# Shaping a minibinder against N-formylglutamate amidohydrolase

The starting design is a helical minibinder of 85 residues that sits mainly against surface loops of its target, N-formylglutamate amidohydrolase from Pirellulaceae. Every structure here is a model, so each change in binding is computed rather than measured.

Target sequence: MTSPEWLITCEHGGNLVPKPFQSHFATPGAARALNSHRGYDPGALEAATQFAKAQVAELISSETTRLLVDLNRSQDNPGLYSPFTSNLSASQRATLLDDWYYPYRKQVEGELRSRIQSAGCVVHLSIHTFTPRFKGTWRPIDVGFLFDPVRAGEAAFCQAWLSDVKRKHPRVRAVANQPYAGTDDGFTTALRQKFADSNYLGIEVEISHRFWKRSPQSQKNIVRALLETIPPH

Starting design: MLSDKELFELMVKLGKLESDPKLNFNPTKELKKKRYKLIEEILGLDEDFDELYDDFVEYLEDNYGDQELGYDKLFEVFKKWRKSR

The two are predicted to dock like this:
């Protein structure tokens, strides 16, 4: 039986292309993109599975490539689709949304409503990995907790988590709201529009993909450090 | 063919633009035009810019994952890395 106060999700867990759309990804360039961070979050599904096991939480994940449709973007975001799907017909886009986009997002929303009804407040951890970008300087981070700073519950939870990481694992560079703001367009941002701060803490956990690239032990160590420091809820 | 400086500045410009929350959330016509102009410039290069960018970031992660580099040092590292390829 899973704990009702936690939900773990992973929107970019794999790089599968559904059969009806495979011809759009049939080039060597598409293969390279699918196998890179552009196609999915390497290591994120493995990390999400560990979070779910440790918290005895339900995991909802997708292995459909973000290059088909990005489950972590709103419908009005131009980044919802990729160059590989630029020529889809209106009918094909409707099918894509009906079969892969809406079912995932509605499943997560429904689970949140049910858990809020039974537990009152749910902490939602959306697990991602990232490749850093630089803006003229190189400032590497290991982990970002992405949250909405004006939601007191999220702020308190994430500040406690950051503090415990710094105290217990000082070599881990954990930061708030990097590489992106927690209020940028994303699934947790959309869910905050539906659920009040008193009922829903929506947090994206962004782990540098370098831990996945190094070794299975490196990934285990960073995930353990995060699990050992997660605040009580 | 772009100089090392010009290519590096293009990488910096891309990083700044990709991190702009307005581009990811209700972008204005001006931001869309700016992005498209940058994409056109990148597509006109003789190199696969996305692959080059990702390779350099990977190099930084492997060799400078525990260090911060200011602008001047980062550019020096870029030039050195590019020459050794």
């Amino acid at each position: 039986m899973t704990s009702p106060e936690w939900l773990i999700t992973c929107e970019h867990g794999g790089n599968l292309v559904p059969k009806p759309f495979q011809s759009h990804f049939a080039t060597p360039g598409a293969a390279r993109a699918l196998n890179s961070h552009r196609g999915y979050d390497p290591g994120a599904l493995e990390a999400a599975t560990q979070f779910a096991k440790a918290q005895v939480a339900e995991l909802i994940s997708s292995e459909t490539t973000r290059l088909l449709v990005d489950l972590n973007r709103s419908q009005d975001n131009p980044g919802l689709y990729s160059p590989f799907t630029s020529n889809l017909s209106a009918s094909q886009r409707a099918t894509l949304l009906d079969d892969w986009y809406y079912p995932y997002r509605k499943q997560v929303e429904g689970e949140l409503r049910s858990r809020i009804q039974s537990a009152g407040c749910v902490v939602h951890l959306s697990i991602h990995t990232f490749t850093p970008r630089f803006k003229g300087t190189w400032r590497p981070i290991d982990v970002g907790f992405l949250f909405d700073p004006v939601r007191a519950g999220e702020a308190a939870f994430c500040q406690a988590w950051l503090s415990d990481v710094k105290r217990k694992h000082p070599r881990v560079r954990a930061v708030a709201n990097q590489p992106y703001a927690g209020t940028d367009d994303g699934f947790t941002t959309a869910l905050r529009q539906k659920f009040a701060d008193s009922n829903y803490l929506g947090i994206e956990v962004e782990i540098s993909h370098r831990f996945w690239k190094r070794s299975p032990q490196s990934q285990k160590n960073i995930v353990r450090a995060l699990l050992e420091t997660i605040p009580p809820h | 063919m772009l100089s090392d400086k010009e290519l590096f500045e293009l990488m910096v410009k891309l990083g700044k633009l990709e991190s702009d929350p307005k581009l990811n959330f209700n972008p204005t016509k001006e931001l869309k035009k700016k992005r498209y102009k940058l994409i056109e410039e990148i597509l006109g290069l003789d190199e696969d810019f996305d692959e080059l960018y990702d390779d350099f970031v990977e190099y930084l992660e492997d060799n400078y994952g525990d260090q911060e580099l200011g602008y001047d040092k980062l550019f020096e590292v870029f030039k050195k890395w590019r020459k050794s390829r």

Binder helices 1, 4 and 5 gather around the target loop running from Pro132 to Arg139. The binder's Phe8, Met11, Val12, Tyr53, Phe56, Val57 and Leu74 surround target Phe134, while its Leu60 and Leu69 are among the residues lying against target Trp138. Binder Glu18 and Asp50 form salt bridges with target Arg133 and Arg38, respectively, and binder Pro27 rests on target Pro78.

Each variant is made by mutating the best binder so far, called the incumbent, and is compared with it.

## Around target Trp138

What happens with Glu58 to Gln, Leu60 to His and Gln67 to Phe?

Prediction: Computed binding goes down sharply. In the incumbent, Leu60 lies against target Trp138, Glu58 grazes target Lys213, and Gln67 grazes target Trp138 and Pro140. The variant cannot be placed reliably, so its contacts are unknown. A polar histidine may be a poor substitute for leucine beside the tryptophan ring.

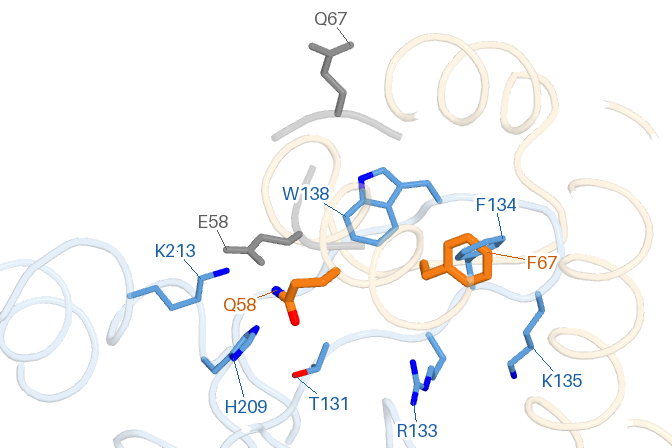
Gln67 to Phe and Glu58 to Gln on the earlier pose, with old side chains gray, new ones orange and target residues, including Phe134, Trp138 and Lys213, blue. These views use one predicted model apiece and draw its polar contacts as dashes; the text goes by what most predictions agree on, which may be fewer bonds.

What does Leu69 to Ile do alone?

Prediction: Computed binding holds about level, and the starting design remains the incumbent. Both residues touch target Trp138 and share a backbone-to-backbone hydrogen bond with it. That bond uses no side-chain atoms, and the two side chains are alike in size and hydrophobicity, which probably explains the tolerance.

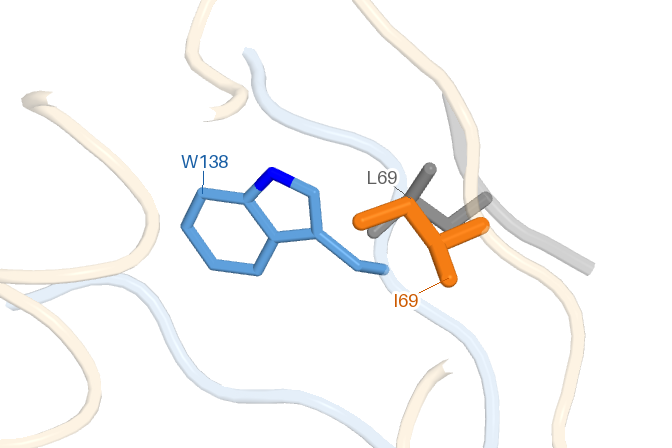
Leu69 to Ile beside target Trp138.

How does Glu58 to Gln fare with Leu74 to Tyr?

Prediction: This pair sends computed binding far down, leaving no dependable model of the complex. Leu74 nestles among target Phe134, Thr137 and Trp138, where tyrosine may be too large. Glu58 makes only slight contact, but the loss of its charge could also matter.

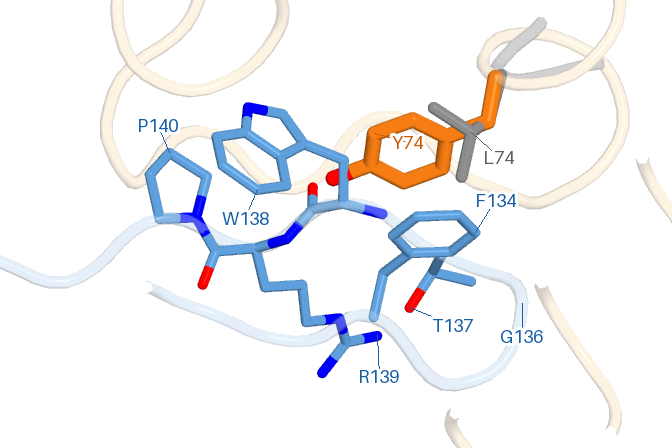
Leu74 to Tyr on the earlier pose, near target Phe134, Thr137 and Trp138.

## The Pro78 and Asp184 flank and the central loop

What follows from Phe25 to Asp, Lys32 to Phe and Gly65 to Pro?

Prediction: Computed binding goes up, and all three mutations enter the new incumbent. Lys32 in helix 3 has no steady partner, whereas Phe32 covers target Pro78 and Gly79. Pro65 turns a glancing loop contact into a backbone hydrogen bond with target Arg173. Position 25 moves from target Asp185 to Asp184, bringing two negative charges close. Binder Glu18 also gains a salt bridge to target Arg38. The new contacts plausibly outweigh the repulsion, though no single mutation can take the credit.

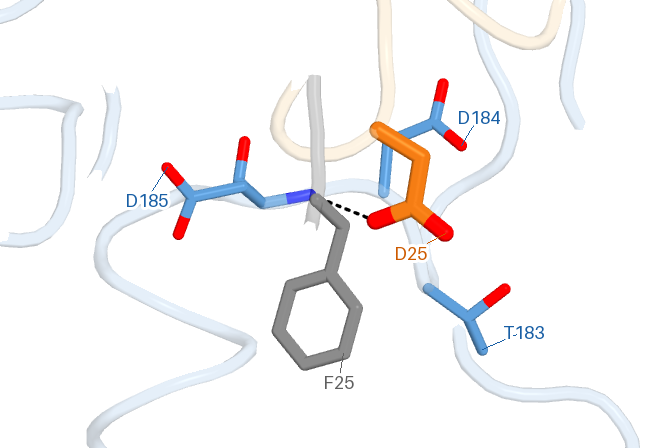
Phe25 to Asp beside target Thr183, Asp184 and Asp185.

Where do Asp25 to Asn and Leu60 to Pro lead?

Prediction: Computed binding goes down steeply, and the binder's placement becomes uncertain. Asparagine would remove the charge facing target Asp184. Proline, however, lacks the backbone amide hydrogen a helix relies on, so it may distort helix 4 where Leu60 meets target Trp138.

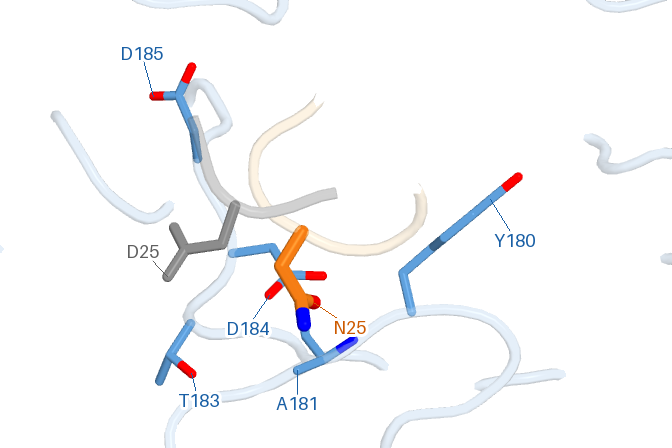
Asp25 to Asn on the earlier pose, near target Tyr180, Asp184 and Asp185.

What about Phe8 to Asn, Ser19 to Thr and Leu60 to Phe?

Prediction: Together they take computed binding far down. The original residues touch target Phe134, Lys135 and Trp138, respectively, and the new contacts cannot be assigned with confidence. Asparagine offers Phe134 little nonpolar surface, and phenylalanine may not fit the space that leucine fills.

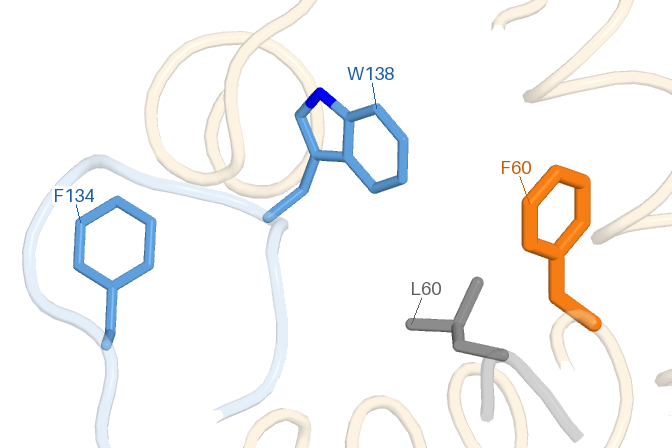
Leu60 to Phe with target Phe134 and Trp138.

How does the binder respond to Asn24 to Ile, Asn26 to Gln and Tyr53 to Asp?

Prediction: Computed binding goes down. Tyr53 lies against target Arg133 and Phe134 and hydrogen-bonds to the Phe134 backbone, while Asp53 offers only a salt bridge to Arg133. The binder shifts: its residues 24 and 25 leave target Asp184, Ile24 and Gln26 merely brush target Asn77 and Pro78, and Glu18 loses its bridge to target Arg38. New polar contacts elsewhere apparently do not make up for these losses.

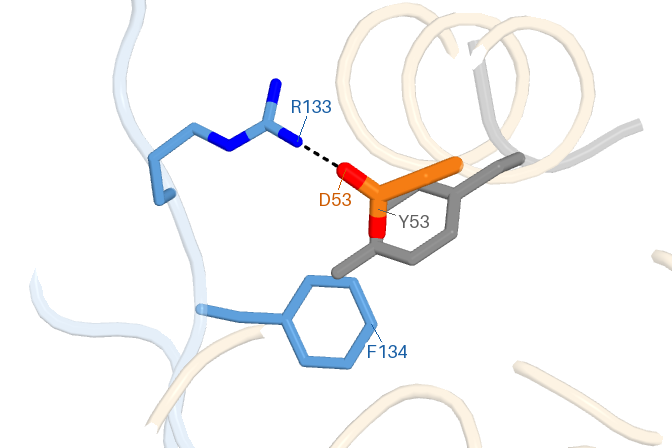
Tyr53 to Asp near target Arg133 and Phe134, with the old binder laid onto the new pose.

What comes of Val12 to Met, Lys16 to Tyr and Leu60 to Tyr?

Prediction: Computed binding goes down by a wide margin, with no trustworthy arrangement of the two chains. In the incumbent, Val12 fits against target Phe134, Lys135 and Gly136, Lys16 against target Lys135, and Leu60 against target Trp138. Every replacement is bulkier, so crowding around this loop is a reasonable guess.

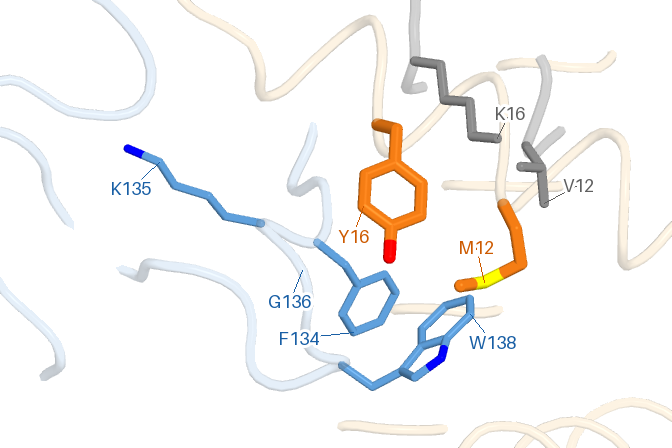
Val12 to Met and Lys16 to Tyr with target Phe134, Lys135, Gly136 and Trp138.

What is the effect of Asp25 to Phe, which restores the starting residue?

Prediction: Computed binding goes up, making this variant the incumbent. In place of a carboxylate beside target Asp184, helix 2 presents a neutral ring that contacts target Arg73, Tyr180, Asp184 and Asp185. The backbones of binder Phe25 and Asn24 hydrogen-bond to target Asn77 and Arg73, respectively, although binder Glu61 loses a salt bridge to target Arg173. Less repulsion and broader packing probably both help. The result suggests that Asp25 was a passenger in the earlier gain, carried by Phe32, Pro65 or both.

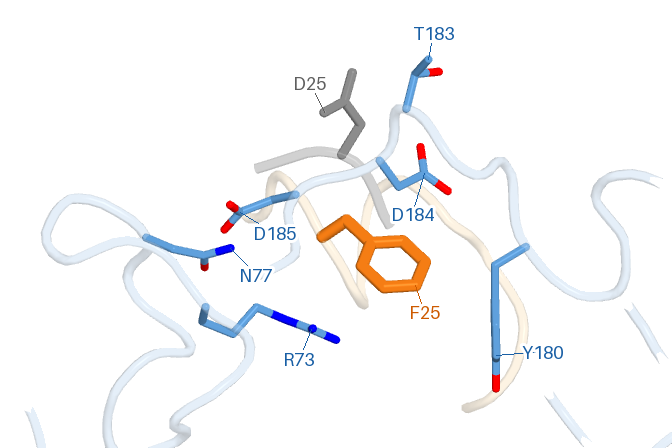
Asp25 to Phe among target Arg73, Asn77, Tyr180, Asp184 and Asp185.

## Target Arg38, Arg133 and the Pro83 patch

What do Glu18 to Tyr and Tyr36 to Glu bring?

Prediction: The pair moves computed binding down. Glu18 in helix 1 hydrogen-bonds to target His37 and forms salt bridges with target Arg38 and Arg133. Tyrosine touches both arginines but cannot match their charge, and binder Asp50 loses its bridges to them too. Position 36 contacts target Pro83 either way, so lost charge pairing seems the likelier cause.

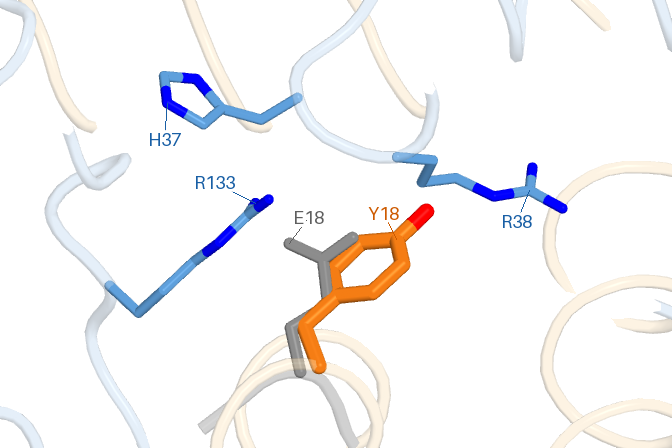
Glu18 to Tyr with target His37, Arg38 and Arg133.

How do Phe25 to Thr, Tyr53 to Lys and Glu61 to Lys play out?

Prediction: Computed binding goes down heavily, and no reliable bound structure emerges. The variant removes the rings that meet target Asp184 and Phe134. It also reverses the charge of Glu61, which touches target Trp138 and Arg210 and pairs with target Arg214. Both new lysines would sit near target arginines, where repulsion is plausible.

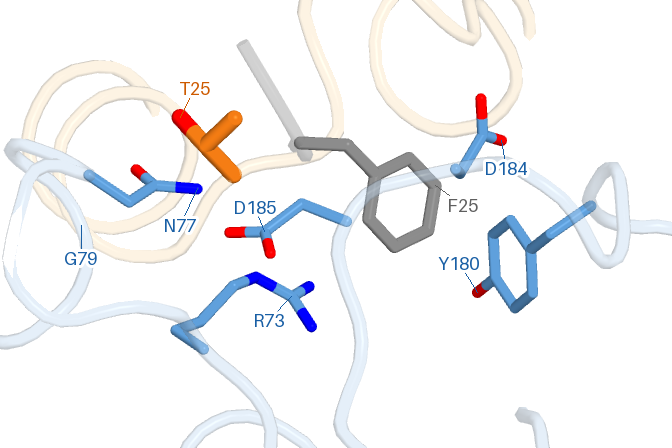
Phe25 to Thr on the earlier pose, near target Arg73, Tyr180, Asp184 and Asp185.

What happens with Tyr36 to Trp and Asp46 to Val?

Prediction: Up goes computed binding, and both mutations pass into the incumbent. Tyr36 in helix 3 touches target Pro83, and the larger tryptophan keeps that contact while reaching target Leu67. Loop position 46 has no lasting partner before or after. Wider hydrophobic coverage is the natural explanation, but a contribution from Val46 cannot be excluded.

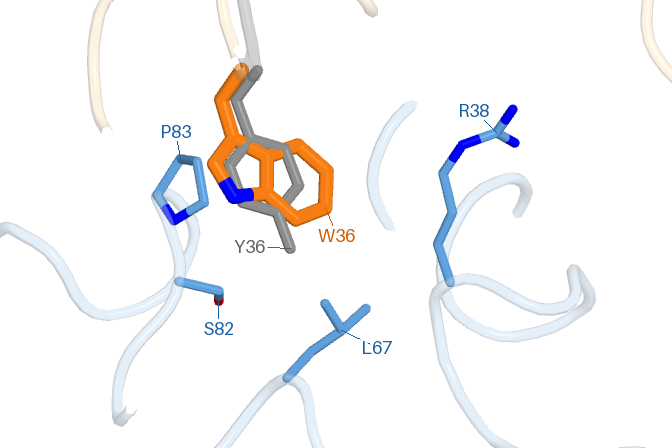
Tyr36 to Trp with target Arg38, Leu67, Ser82 and Pro83.

And Glu18 to Trp, on its own?

Prediction: This one mutation drives computed binding far down. Glutamate's hydrogen bond to target His37 and salt bridge to target Arg38 give way to a ring resting on target Arg133. Binder Leu43 and Asp50 also lose their interactions with Arg38, and binder Phe8 parts from target Phe134. As with tyrosine, aromatic bulk appears unable to replace an acid at this positively charged site.

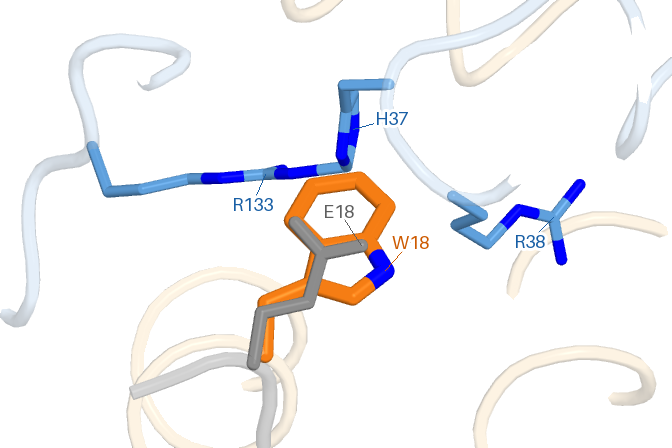
Glu18 to Trp with target His37, Arg38 and Arg133.

## From the rim to target Phe134

What results from Gly15 to Met, Leu23 to Thr and Phe32 to Leu?

Prediction: Computed binding goes down greatly, and the variant's position on the target is unresolved. Gly15 skims target Arg133, Phe134 and Lys135, so there may be no room for methionine. Leucine may also cover target Pro78 and Gly79 less well than the flat ring of Phe32. Leu23 has no consistent target contact to lose.

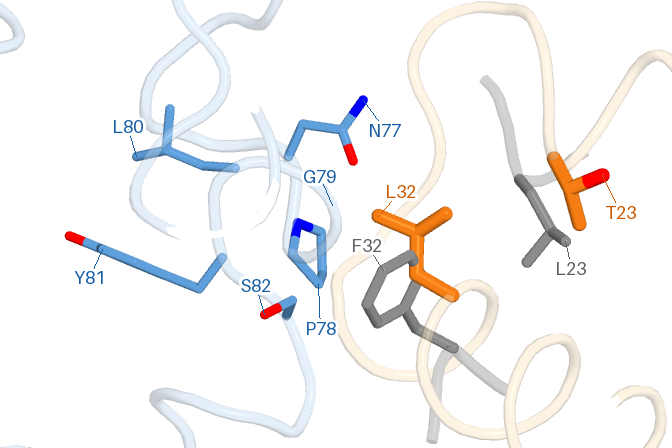
Phe32 to Leu and Leu23 to Thr on the earlier pose, near target Asn77, Pro78 and Gly79.

What do Asp54 to Glu and Glu68 to Asp do?

Prediction: Although the charges are unchanged, computed binding goes down. Asp54 bridges to target Arg133 and Lys213, but the longer Glu54 keeps only Lys213. The shorter Asp68 still touches target Arg139, yet loses the salt bridge that Glu68 makes. Side-chain length seems to matter because a charge must be held at a suitable distance from its partner.

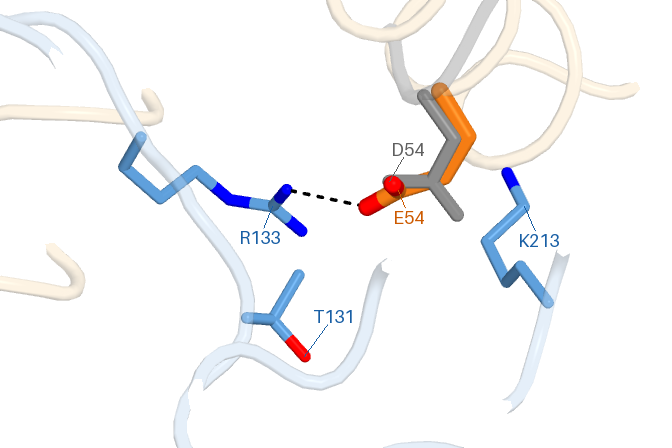
Asp54 to Glu with target Thr131, Arg133 and Lys213.

How does a variant with Glu18 to His, Phe32 to Leu and Leu69 to Thr fare?

Prediction: Its computed binding goes down sharply, with a model too uncertain to show new contacts. Histidine lacks the negative charge that pairs with target Arg38, leucine removes the ring over target Pro78, and threonine offers target Trp138 less nonpolar surface. Any of these could contribute.

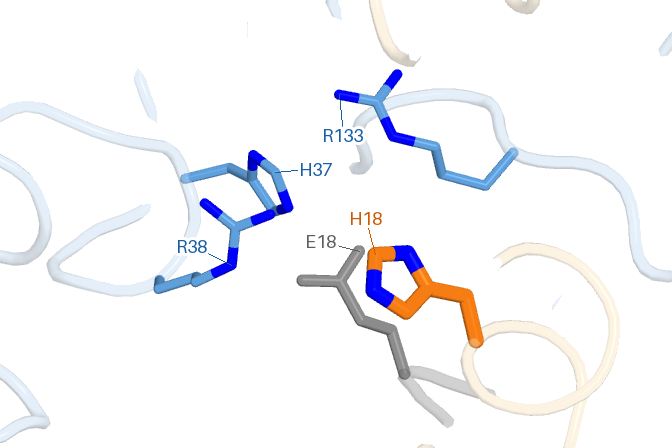
Glu18 to His on the earlier pose, near target His37, Arg38 and Arg133.

What follows from Pro27 to Trp and Asp50 to Tyr?

Prediction: Computed binding goes a long way down. Pro27 rests on target Pro78, whereas Trp27 finds no steady partner. Tyr50 touches target Arg38 but gives up the aspartate's salt bridges to target Arg38 and Arg133. Binder Phe8 also loses target Phe134, and binder Glu18 its bond to target His37. Gains elsewhere, including a bridge from binder Glu58 to target Lys213, appear insufficient to compensate.

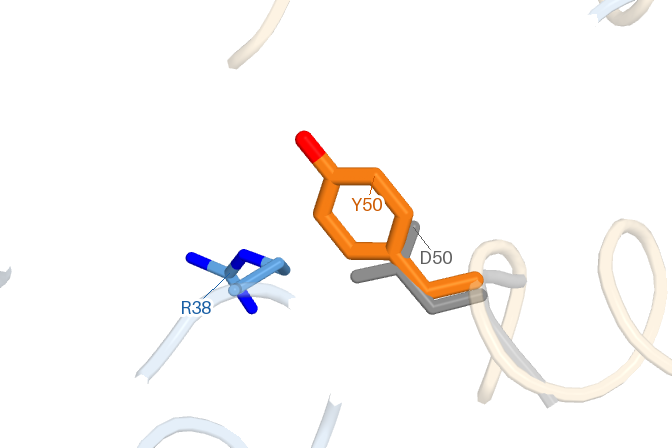
Asp50 to Tyr near target Arg38, with the old binder laid onto the new pose.

What does Phe8 to Lys do by itself?

Prediction: It takes computed binding steeply down. Phe8 lies against target Phe134, while lysine makes no lasting contact with the target. Binder Val12 also loses target Lys135 and Gly136, and binder Glu18 its hydrogen bond to target His37. The ring probably helps seat helix 1 as a whole, a job that a flexible, charged side chain does poorly.

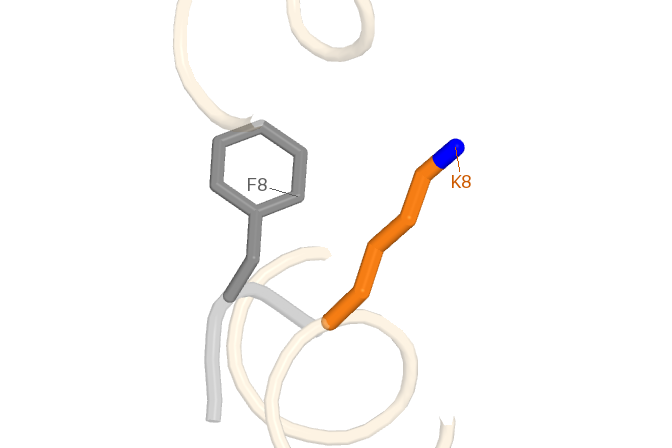
Phe8 to Lys, with the old binder laid onto the new pose and no target residue near enough to draw.

## The whole interface

The best design overall is the incumbent carrying Lys32 to Phe, Tyr36 to Trp, Asp46 to Val and Gly65 to Pro, with the original Phe25 restored. Its computed binding is far above that of the starting design, and its interface is modeled with confidence.

Final design: MLSDKELFELMVKLGKLESDPKLNFNPTKELFKKRWKLIEEILGLVEDFDELYDDFVEYLEDNYPDQELGYDKLFEVFKKWRKSR

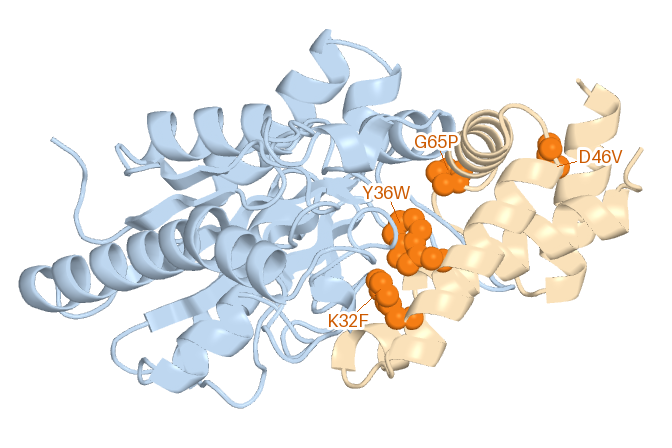
The final complex, with the target pale blue, the binder pale orange and side chains that differ from the start as orange spheres.

The predictions favor a hydrophobic cradle around target Phe134 and Trp138, including binder Phe8, Val12, Tyr53, Leu60, Leu69 and Leu74. The evidence is most direct for Phe8, and position 69 accepts isoleucine as well as leucine. Every variant that replaces Leu60 has much lower computed binding, though each carries other mutations too.

Around the cradle, the models favor acids of suitable length facing the target's basic residues: binder Glu18 and Asp50 at target Arg38, binder Asp54 at target Arg133 and Lys213, binder Glu61 at target Arg210 and Arg214, and binder Glu68 at target Arg139. Of these, only Glu18 is tested alone. On the flank they favor rings, with binder Phe25 by target Asp184, binder Phe32 over target Pro78 and Gly79, and binder Trp36 across target Leu67 and Pro83. The last two arrive alongside other mutations, as does binder Pro65 with its backbone bond to target Arg173.

The predictions argue against adding charge or bulk inside the cradle, putting proline at position 60 in helix 4, placing an acid beside target Asp184, and trading salt-bridging acids for aromatic rings.